# Refining an antibody Fv against a YdhG-like protein

The target is a bacterial YdhG-like domain-containing protein.

Target sequence: MPKTVQALLEDIRLLGEEQFQVVEAVRELVKKTIKPLSEEVKYGGILFSSGVAFGGVFAYKEHISVEFSHGAKIKDEAGFLEGTGKGRRHIKLRNLGELSAKKLAKYFPLALAAAKGGA

Starting Fv, numbered sequentially along each chain: VH: EVQLVESGGDLVKPGGSLKLSCAASGFTFDDYAMSWVRQTPDKRLEWVATIGAASFDKYYPDTVKGRFTISRDNAKNTLYLQMSSLKSEDTAMYYCTREGPFPSDDDDDGSYWGQGTSVTVSS VL: NIMMTQSPSSLAVSAGEKVTMNCKSSQSLKDFFDGIIPLAWYQQKPGQSPKLLIYWADDRASGVPDRFTGSGSGTDFTLTISSVQTEDLAVYYCHQYDDNGRTTFGGGTKLEIK

Predicted starting complex, target first:
Amino acid sequence: MPKTVQALLEDIRLLGEEQFQVVEAVRELVKKTIKPLSEEVKYGGILFSSGVAFGGVFAYKEHISVEFSHGAKIKDEAGFLEGTGKGRRHIKLRNLGELSAKKLAKYFPLALAAAKGGA
Amino acid sequence: EVQLVESGGDLVKPGGSLKLSCAASGFTFDDYAMSWVRQTPDKRLEWVATIGAASFDKYYPDTVKGRFTISRDNAKNTLYLQMSSLKSEDTAMYYCTREGPFPSDDDDDGSYWGQGTSVTVSS
Amino acid sequence: NIMMTQSPSSLAVSAGEKVTMNCKSSQSLKDFFDGIIPLAWYQQKPGQSPKLLIYWADDRASGVPDRFTGSGSGTDFTLTISSVQTEDLAVYYCHQYDDNGRTTFGGGTKLEIK
Repeated sequence: MPKTVQALLEDIRLLGEEQFQVVEAVRELVKKTIKPLSEEVKYGGILFSSGVAFGGVFAYKEHISVEFSHGAKIKDEAGFLEGTGKGRRHIKLRNLGELSAKKLAKYFPLALAAAKGGA
Repeated sequence: EVQLVESGGDLVKPGGSLKLSCAASGFTFDDYAMSWVRQTPDKRLEWVATIGAASFDKYYPDTVKGRFTISRDNAKNTLYLQMSSLKSEDTAMYYCTREGPFPSDDDDDGSYWGQGTSVTVSS
Repeated sequence: NIMMTQSPSSLAVSAGEKVTMNCKSSQSLKDFFDGIIPLAWYQQKPGQSPKLLIYWADDRASGVPDRFTGSGSGTDFTLTISSVQTEDLAVYYCHQYDDNGRTTFGGGTKLEIK
């Protein structure tokens, strides 16, 4: 059986309470900005979709990574996207304050548009 | 530089047990899923086990499920494979691998393999 | 479980020739999350451990010459060597890696140089 989001969140809490709190905050933010939203566990993280997959959130020892599967198509005027891959970009979060400081809420609609082929 | 060094391979009799180790260096071990892959004498590669990074979920093919246990000690940067109820078909070179590539924010270019440790199961 | 089938099982070519080898998966390998296909190619020279050549179906690993090209999507994947060199004598394996840590390898293609 595929791992549930709740089961993964319990594993993330064991990794660190700070990682858990940041992951939960990301989930709350994406739920507010993208409707409808589906979540599924893959690759040890939570993938986000709305008709099409557009991103995800992953917990690491020292940070949380928010991944955008088609981030290279985003016109990144604020300049917070990181990564050099062919399509993926990400934003690293080290604490709760960085969700706002790195303008994470603006990226979710852009990431969805990019995933839908928003040429 | 990523390095993976396997040890513990030996000659054992059918029904025996053996524990393999893999010492890892050059990367943040805790952040990566790790696997064992074996190469049989006919040169086929066969996945044996995977252990997750953030979750310690363990995965096995049916050929070894119930007989092999993968584990990791993140404090020691070490991956293990406990093998029991060994059979002649378990004879192989056993490689430690770092799983590649997941969505990685380091733009890492994939999996790394050690040099292997030889296991022979023979009467 | 995803089966990987490689063809041909072996081939022999002269140095300088173009080589194409194929890998077919039993189901589509489109990785939903990153839009990148979780398929790799490995080279194993005699007496050595496997070495990563190509990951994400078409990205070269560090230090891999540009004569090696990966391509394909869905269920059909190709490794091409544009001008084979004598040091390319090896067995080549394709490899899929999914999100549950359940991975599989193709049976290999042995490349010989005439």

All structures here are modelled, and every effect on binding is predicted from them rather than measured.

## The heavy loops and light CDR-L1

Round 1 tries heavy D57S/D107F (residues not marked heavy or light are the target's). Heavy D57, in CDR-H2, forms a salt bridge with K3 but lies near the like-charged D11. Heavy D107, in CDR-H3, rests against G83 and T84 and hydrogen-bonds to the latter.

The prediction is essentially unchanged, so the starting design remains the incumbent. Serine hydrogen-bonds to K3, while phenylalanine finds no lasting partner. Heavy D105 picks up the T84 backbone, which may offset the loss.

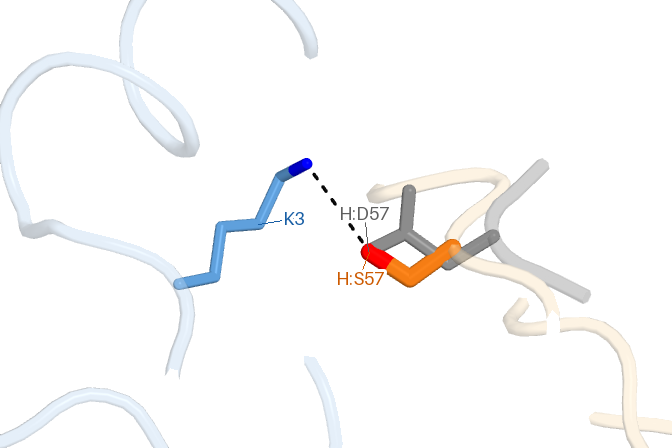
Heavy D57S beside K3, with the old side chain gray, the new one orange and the target blue. Throughout, dashed lines are the polar contacts of just the one model drawn; the description keeps to bonds found in a majority of the models.

Round 2 combines heavy D109E in CDR-H3 with light D31F in CDR-L1. Neither aspartate has a stable target contact.

The pair comes out ahead in the prediction and becomes the incumbent. The glutamate stays unengaged and the phenylalanine only grazes Y43. Elsewhere, heavy F102 meets F58, light D34 meets S69 and light I36 meets K86, though other contacts lapse, so the benefit may be indirect.

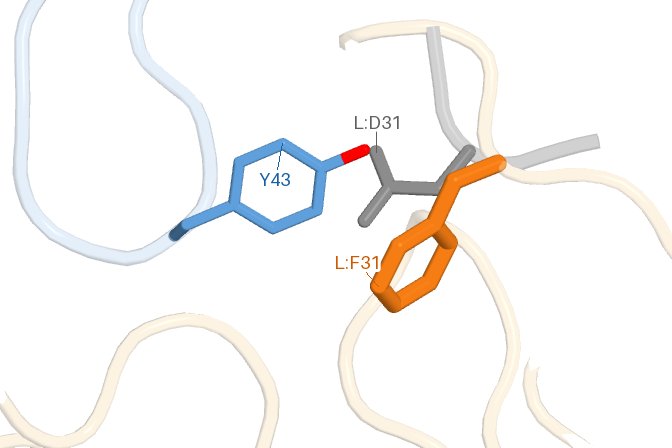
Light D31F beside target Y43.

Round 3 makes heavy D31R/S104G. Heavy D31, in CDR-H1, lies against Y60 and hydrogen-bonds to the K61 backbone, while heavy S104, in CDR-H3, brushes Y60.

The variant is far less likely to bind, by the model, and cannot be placed reliably. Arginine may be repelled by K61, but its effect cannot be separated from the glycine's.

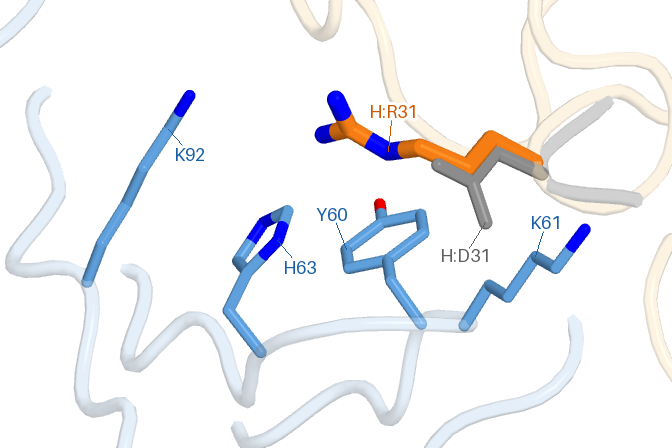
Heavy D31R overlaid on the incumbent's pose, with target Y60, K61, H63 and K92.

Round 4 brings heavy P101V and light D34Q/D59Q/D99I. Heavy P101 sits against Y43. Light D34 touches S69 and pairs with R88, light D59 pairs with K86, and light D99 hydrogen-bonds to K42 and Y43.

The predicted effect is strongly negative, and no trustworthy pose emerges. Removing an acid from each light loop plausibly costs attraction to this basic surface, although no single mutation is isolated.

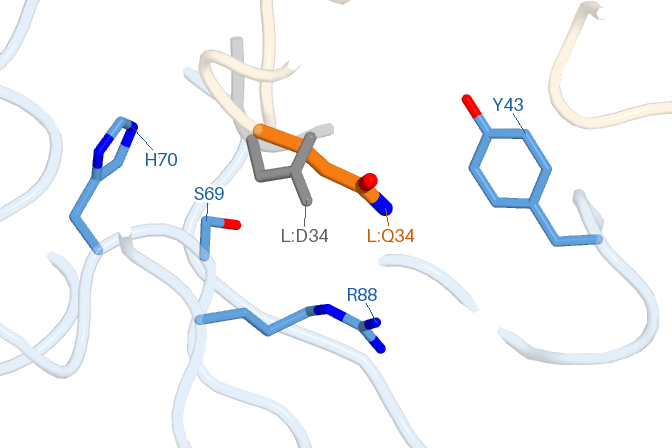
Light D34Q overlaid on the incumbent's pose, with target Y43, S69, H70 and R88.

Round 5 joins heavy D31R to light F33Y/P38S/D99N. Heavy D31 contacts Y60 and K61, and light D99 contacts K42 and Y43. Light F33 nestles among L47, G55, E67, S69 and R88, whereas light P38 has no regular partner.

This is a much poorer predicted binder, with no dependable structure to inspect. Heavy D31R, shared with round 3, is a suspect, but the others may contribute.

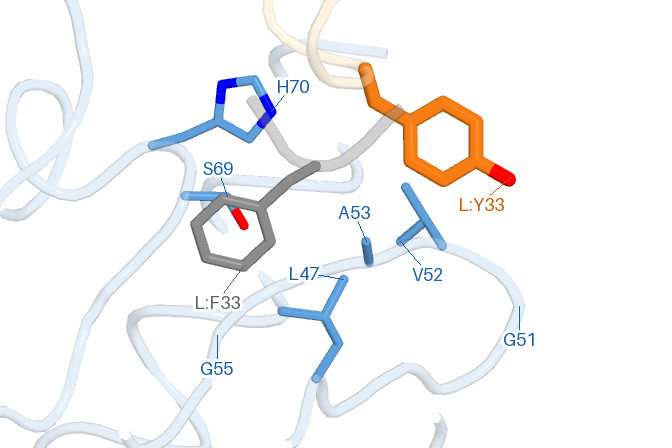
Light F33Y overlaid on the incumbent's pose, with target residues including L47, G55 and S69.

## The target's strands and neighbouring loops

Round 6 tests heavy A54S/D105H. Heavy A54, in CDR-H2, skims D11, L15 and A59. Heavy D105, in CDR-H3, lies against Y60, hydrogen-bonds to H63, S65 and H90, and forms a salt bridge with K92, despite the nearby acid E67.

The variant falls behind in the prediction. Serine only grazes D11, and histidine keeps just Y60. Losing the aspartate's polar network is the likely cost.

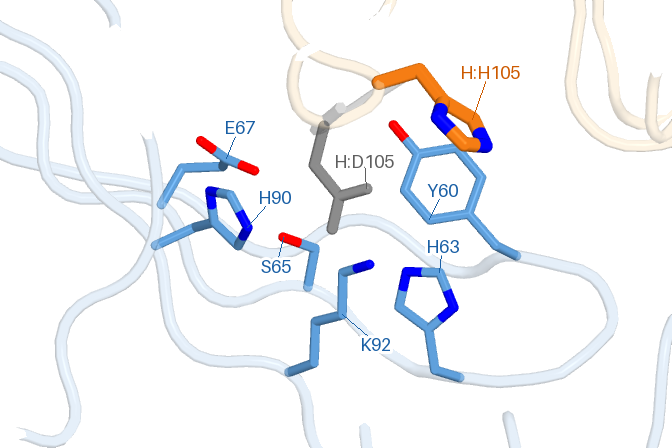
Heavy D105H among target Y60, H63, S65, E67, H90 and K92.

Round 7 pairs heavy D105W with light F33Y, replacing that same networked aspartate and the ring lying between L47 and R88.

Together they are predicted to be harmful. Tryptophan, like histidine, retains only Y60, while tyrosine preserves most of the old packing but not that with E67. The parallel with round 6 suggests that a small acid suits heavy 105 better than a ring.

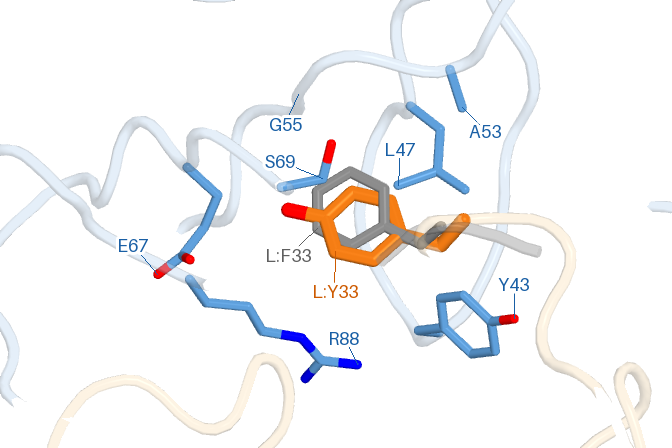
Light F33Y with target residues including L47, G55, E67, S69 and R88.

Round 8 introduces heavy D107Y and light F31L. The aspartate contacts G83 and T84, and the phenylalanine lightly touches Y43.

The pair is predicted to be harmless but no improvement, and the round 2 design stays. Tyrosine makes no persistent contact, and leucine still grazes Y43. As in round 1, the contacts of heavy D107 appear dispensable.

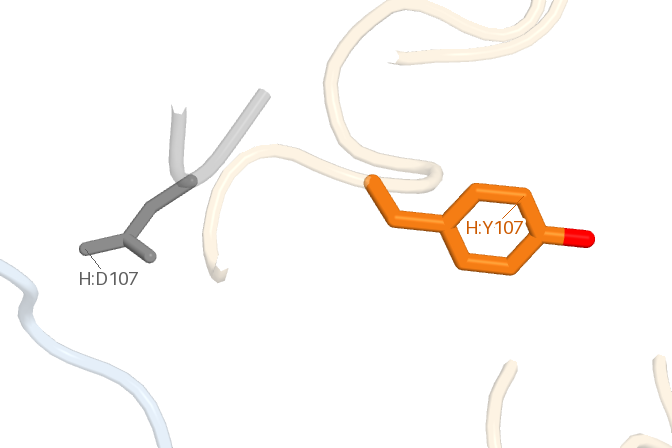
Heavy D107Y, with the incumbent overlaid on the new pose and no target residue near enough to draw.

Round 9 makes heavy S55R/D57V/D107E and light F32L. Heavy S55 holds K3 through a backbone hydrogen bond, and heavy D57 through a salt bridge. Heavy D107 contacts G83 and T84, and light F32 leans on A53.

By the model, this variant is less likely to bind. Arginine and glutamate are unengaged, valine scarcely reaches K3, and leucine skims Y43 and A53. Losing the polar hold on K3 may matter, since round 1 kept a hydrogen bond there.

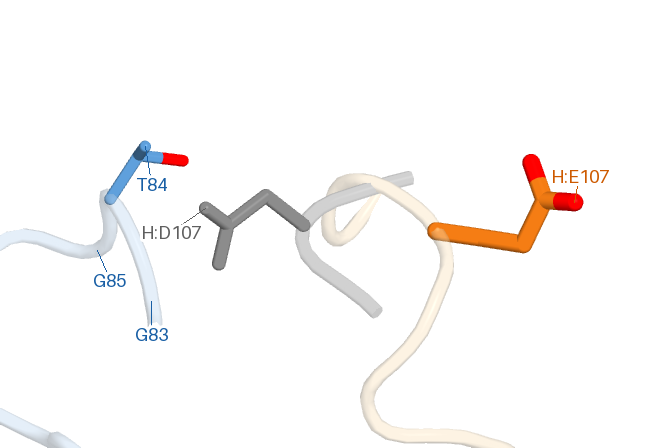
Heavy D107E beside target G83, T84 and G85.

Round 10 tries heavy D31E with light F33R. The aspartate contacts Y60 and K61, and the phenylalanine fills the site lined by L47, G55 and R88.

The design comes out far behind in the prediction, without a credible pose. Arginine beside R88 could be repelled, and glutamate may be too long for the bond to K61, but neither idea can be checked against contacts.

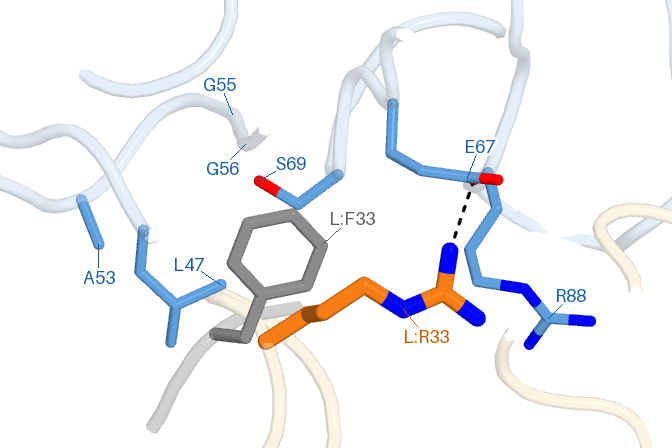
Light F33R with target residues including L47, E67, S69 and R88.

Round 11 tests heavy D31W/D107L, changing the aspartates that hydrogen-bond to K61 and T84, respectively.

The combination is predicted to be very harmful, and its placement is uncertain. Because heavy 107 tolerates substitution in rounds 1 and 8, the bulky tryptophan is the likelier cause.

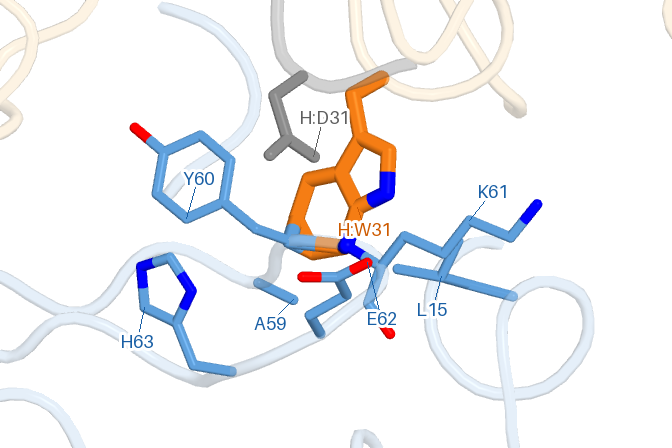
Heavy D31W with target residues including L15, Y60, K61 and H63.

## Around Y43, Y60 and L15

Round 12 applies heavy G52T/P101W/P103F and light F32E, still to the round 2 design. Heavy G52 has no settled contact, heavy P101 rests on Y43, heavy P103 brushes Y60, and light F32 lies against A53.

The result is a better predicted binder, and all four mutations carry forward. Threonine skims Y43 and G44, the tryptophan's backbone hydrogen-bonds to R88, phenylalanine covers Y43, and glutamate grazes A53. Heavy A53 gains Y60 and heavy F56 gains K3 and L8, while heavy D31 releases Y60 and K61. The loops seem to reseat together, so no one mutation earns the credit.

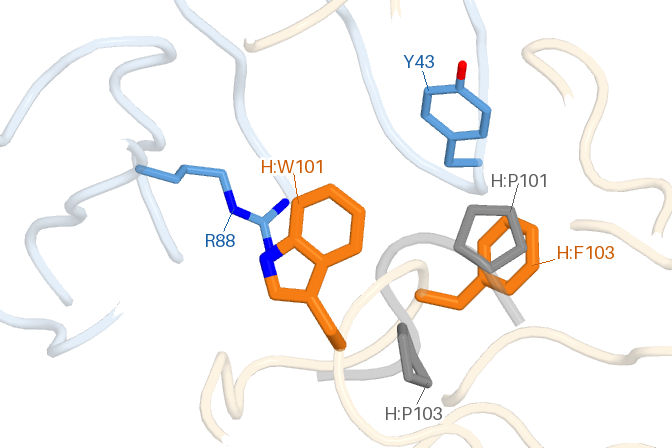
Heavy P101W/P103F with target Y43 and R88.

Round 13 makes heavy A54M/S104G. The alanine just reaches L15 and A59, and the serine just reaches Y60.

The predicted effect is positive, giving a new incumbent. Methionine packs against L15, Y60 and K61, while glycine has no stable contact. The long, flexible, nonpolar side chain probably fills space that alanine, or the serine of round 6, leaves open. Glycine's acceptance here also points toward heavy D31R as the trouble in round 3.

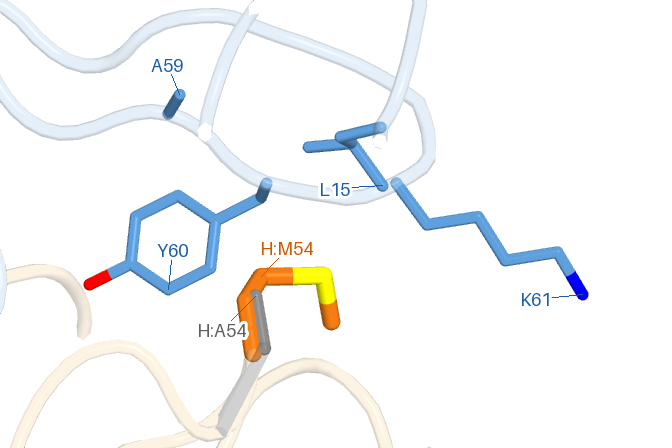
Heavy A54M among target L15, A59, Y60 and K61.

Round 14 combines the reversion heavy F103P with light F33Y. Heavy F103 rests on Y43, and light F33 on L47, G55, S69 and R88.

This pair comes out ahead in the prediction and is kept. Proline touches both Y43 and F58, and tyrosine adds packing and a hydrogen bond to E67. The heavy G104 backbone also bonds to E67, and heavy D106 pairs with K92. Proline may shape CDR-H3 to permit these contacts. Light F33Y makes no such bond in round 7 and also appears in round 5, so any benefit probably depends on its surroundings.

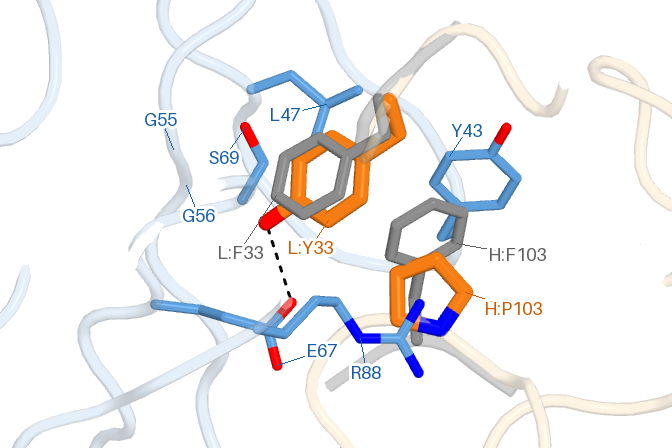
Light F33Y and heavy F103P with target residues including Y43, L47, E67 and R88.

Round 15 tries heavy M54E/P103E. The methionine lies against L15, Y60 and K61, and the proline against Y43 and F58.

The variant is a far poorer predicted binder. Heavy E54 keeps L15 and bonds to the K61 backbone but loses Y60, while heavy E103 merely brushes Y60 and E67. The bonds from heavy G104 to E67 and heavy D106 to K92 disappear. Charge seems ill suited to these packing sites, particularly beside the acidic E67.

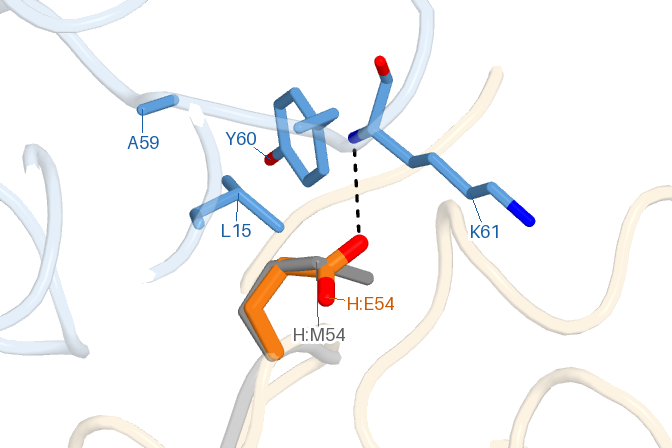
Heavy M54E among target L15, A59, Y60 and K61.

## The whole interface

The overall best is the round 14 design, a far better predicted binder than the start. It carries heavy G52T/A54M/P101W/S104G/D109E and light D31F/F32E/F33Y.

Its sequence: VH: EVQLVESGGDLVKPGGSLKLSCAASGFTFDDYAMSWVRQTPDKRLEWVATITAMSFDKYYPDTVKGRFTISRDNAKNTLYLQMSSLKSEDTAMYYCTREGWFPGDDDDEGSYWGQGTSVTVSS VL: NIMMTQSPSSLAVSAGEKVTMNCKSSQSLKFEYDGIIPLAWYQQKPGQSPKLLIYWADDRASGVPDRFTGSGSGTDFTLTISSVQTEDLAVYYCHQYDDNGRTTFGGGTKLEIK

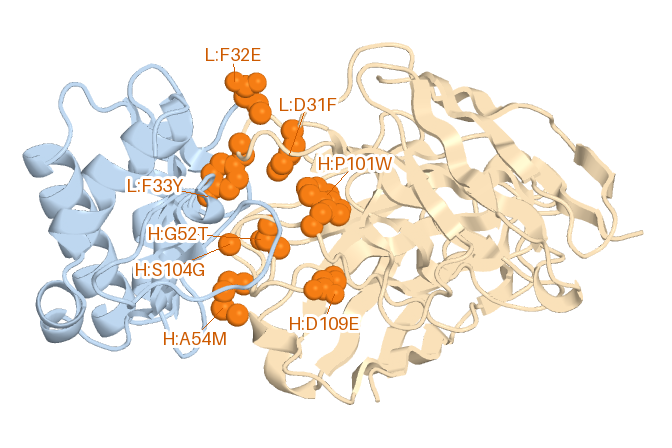
The final complex, with the target pale blue, the binder pale orange and side chains differing from the start as orange spheres.

The predictions favor nonpolar packing bordered by acids, though mutations always come in groups and individual roles remain inferences. Heavy M54 and F56 cover the helix around L15, heavy F102 and P103 cover Y43, and the proline also reaches F58. Light 33 suits an aromatic ring, with tyrosine able to bond to E67. Aspartates at light 34, 58 and 59 and heavy 106 complement R88, K86 and K92, while heavy 107 is comparatively forgiving.

The predictions argue against rings at heavy 105, acids at heavy 54 and 103 together, arginine at light 33, and stripping several acids from the light loops. They also favor keeping heavy D31: every variant replacing it falls far behind, although its contacts are absent from the best design.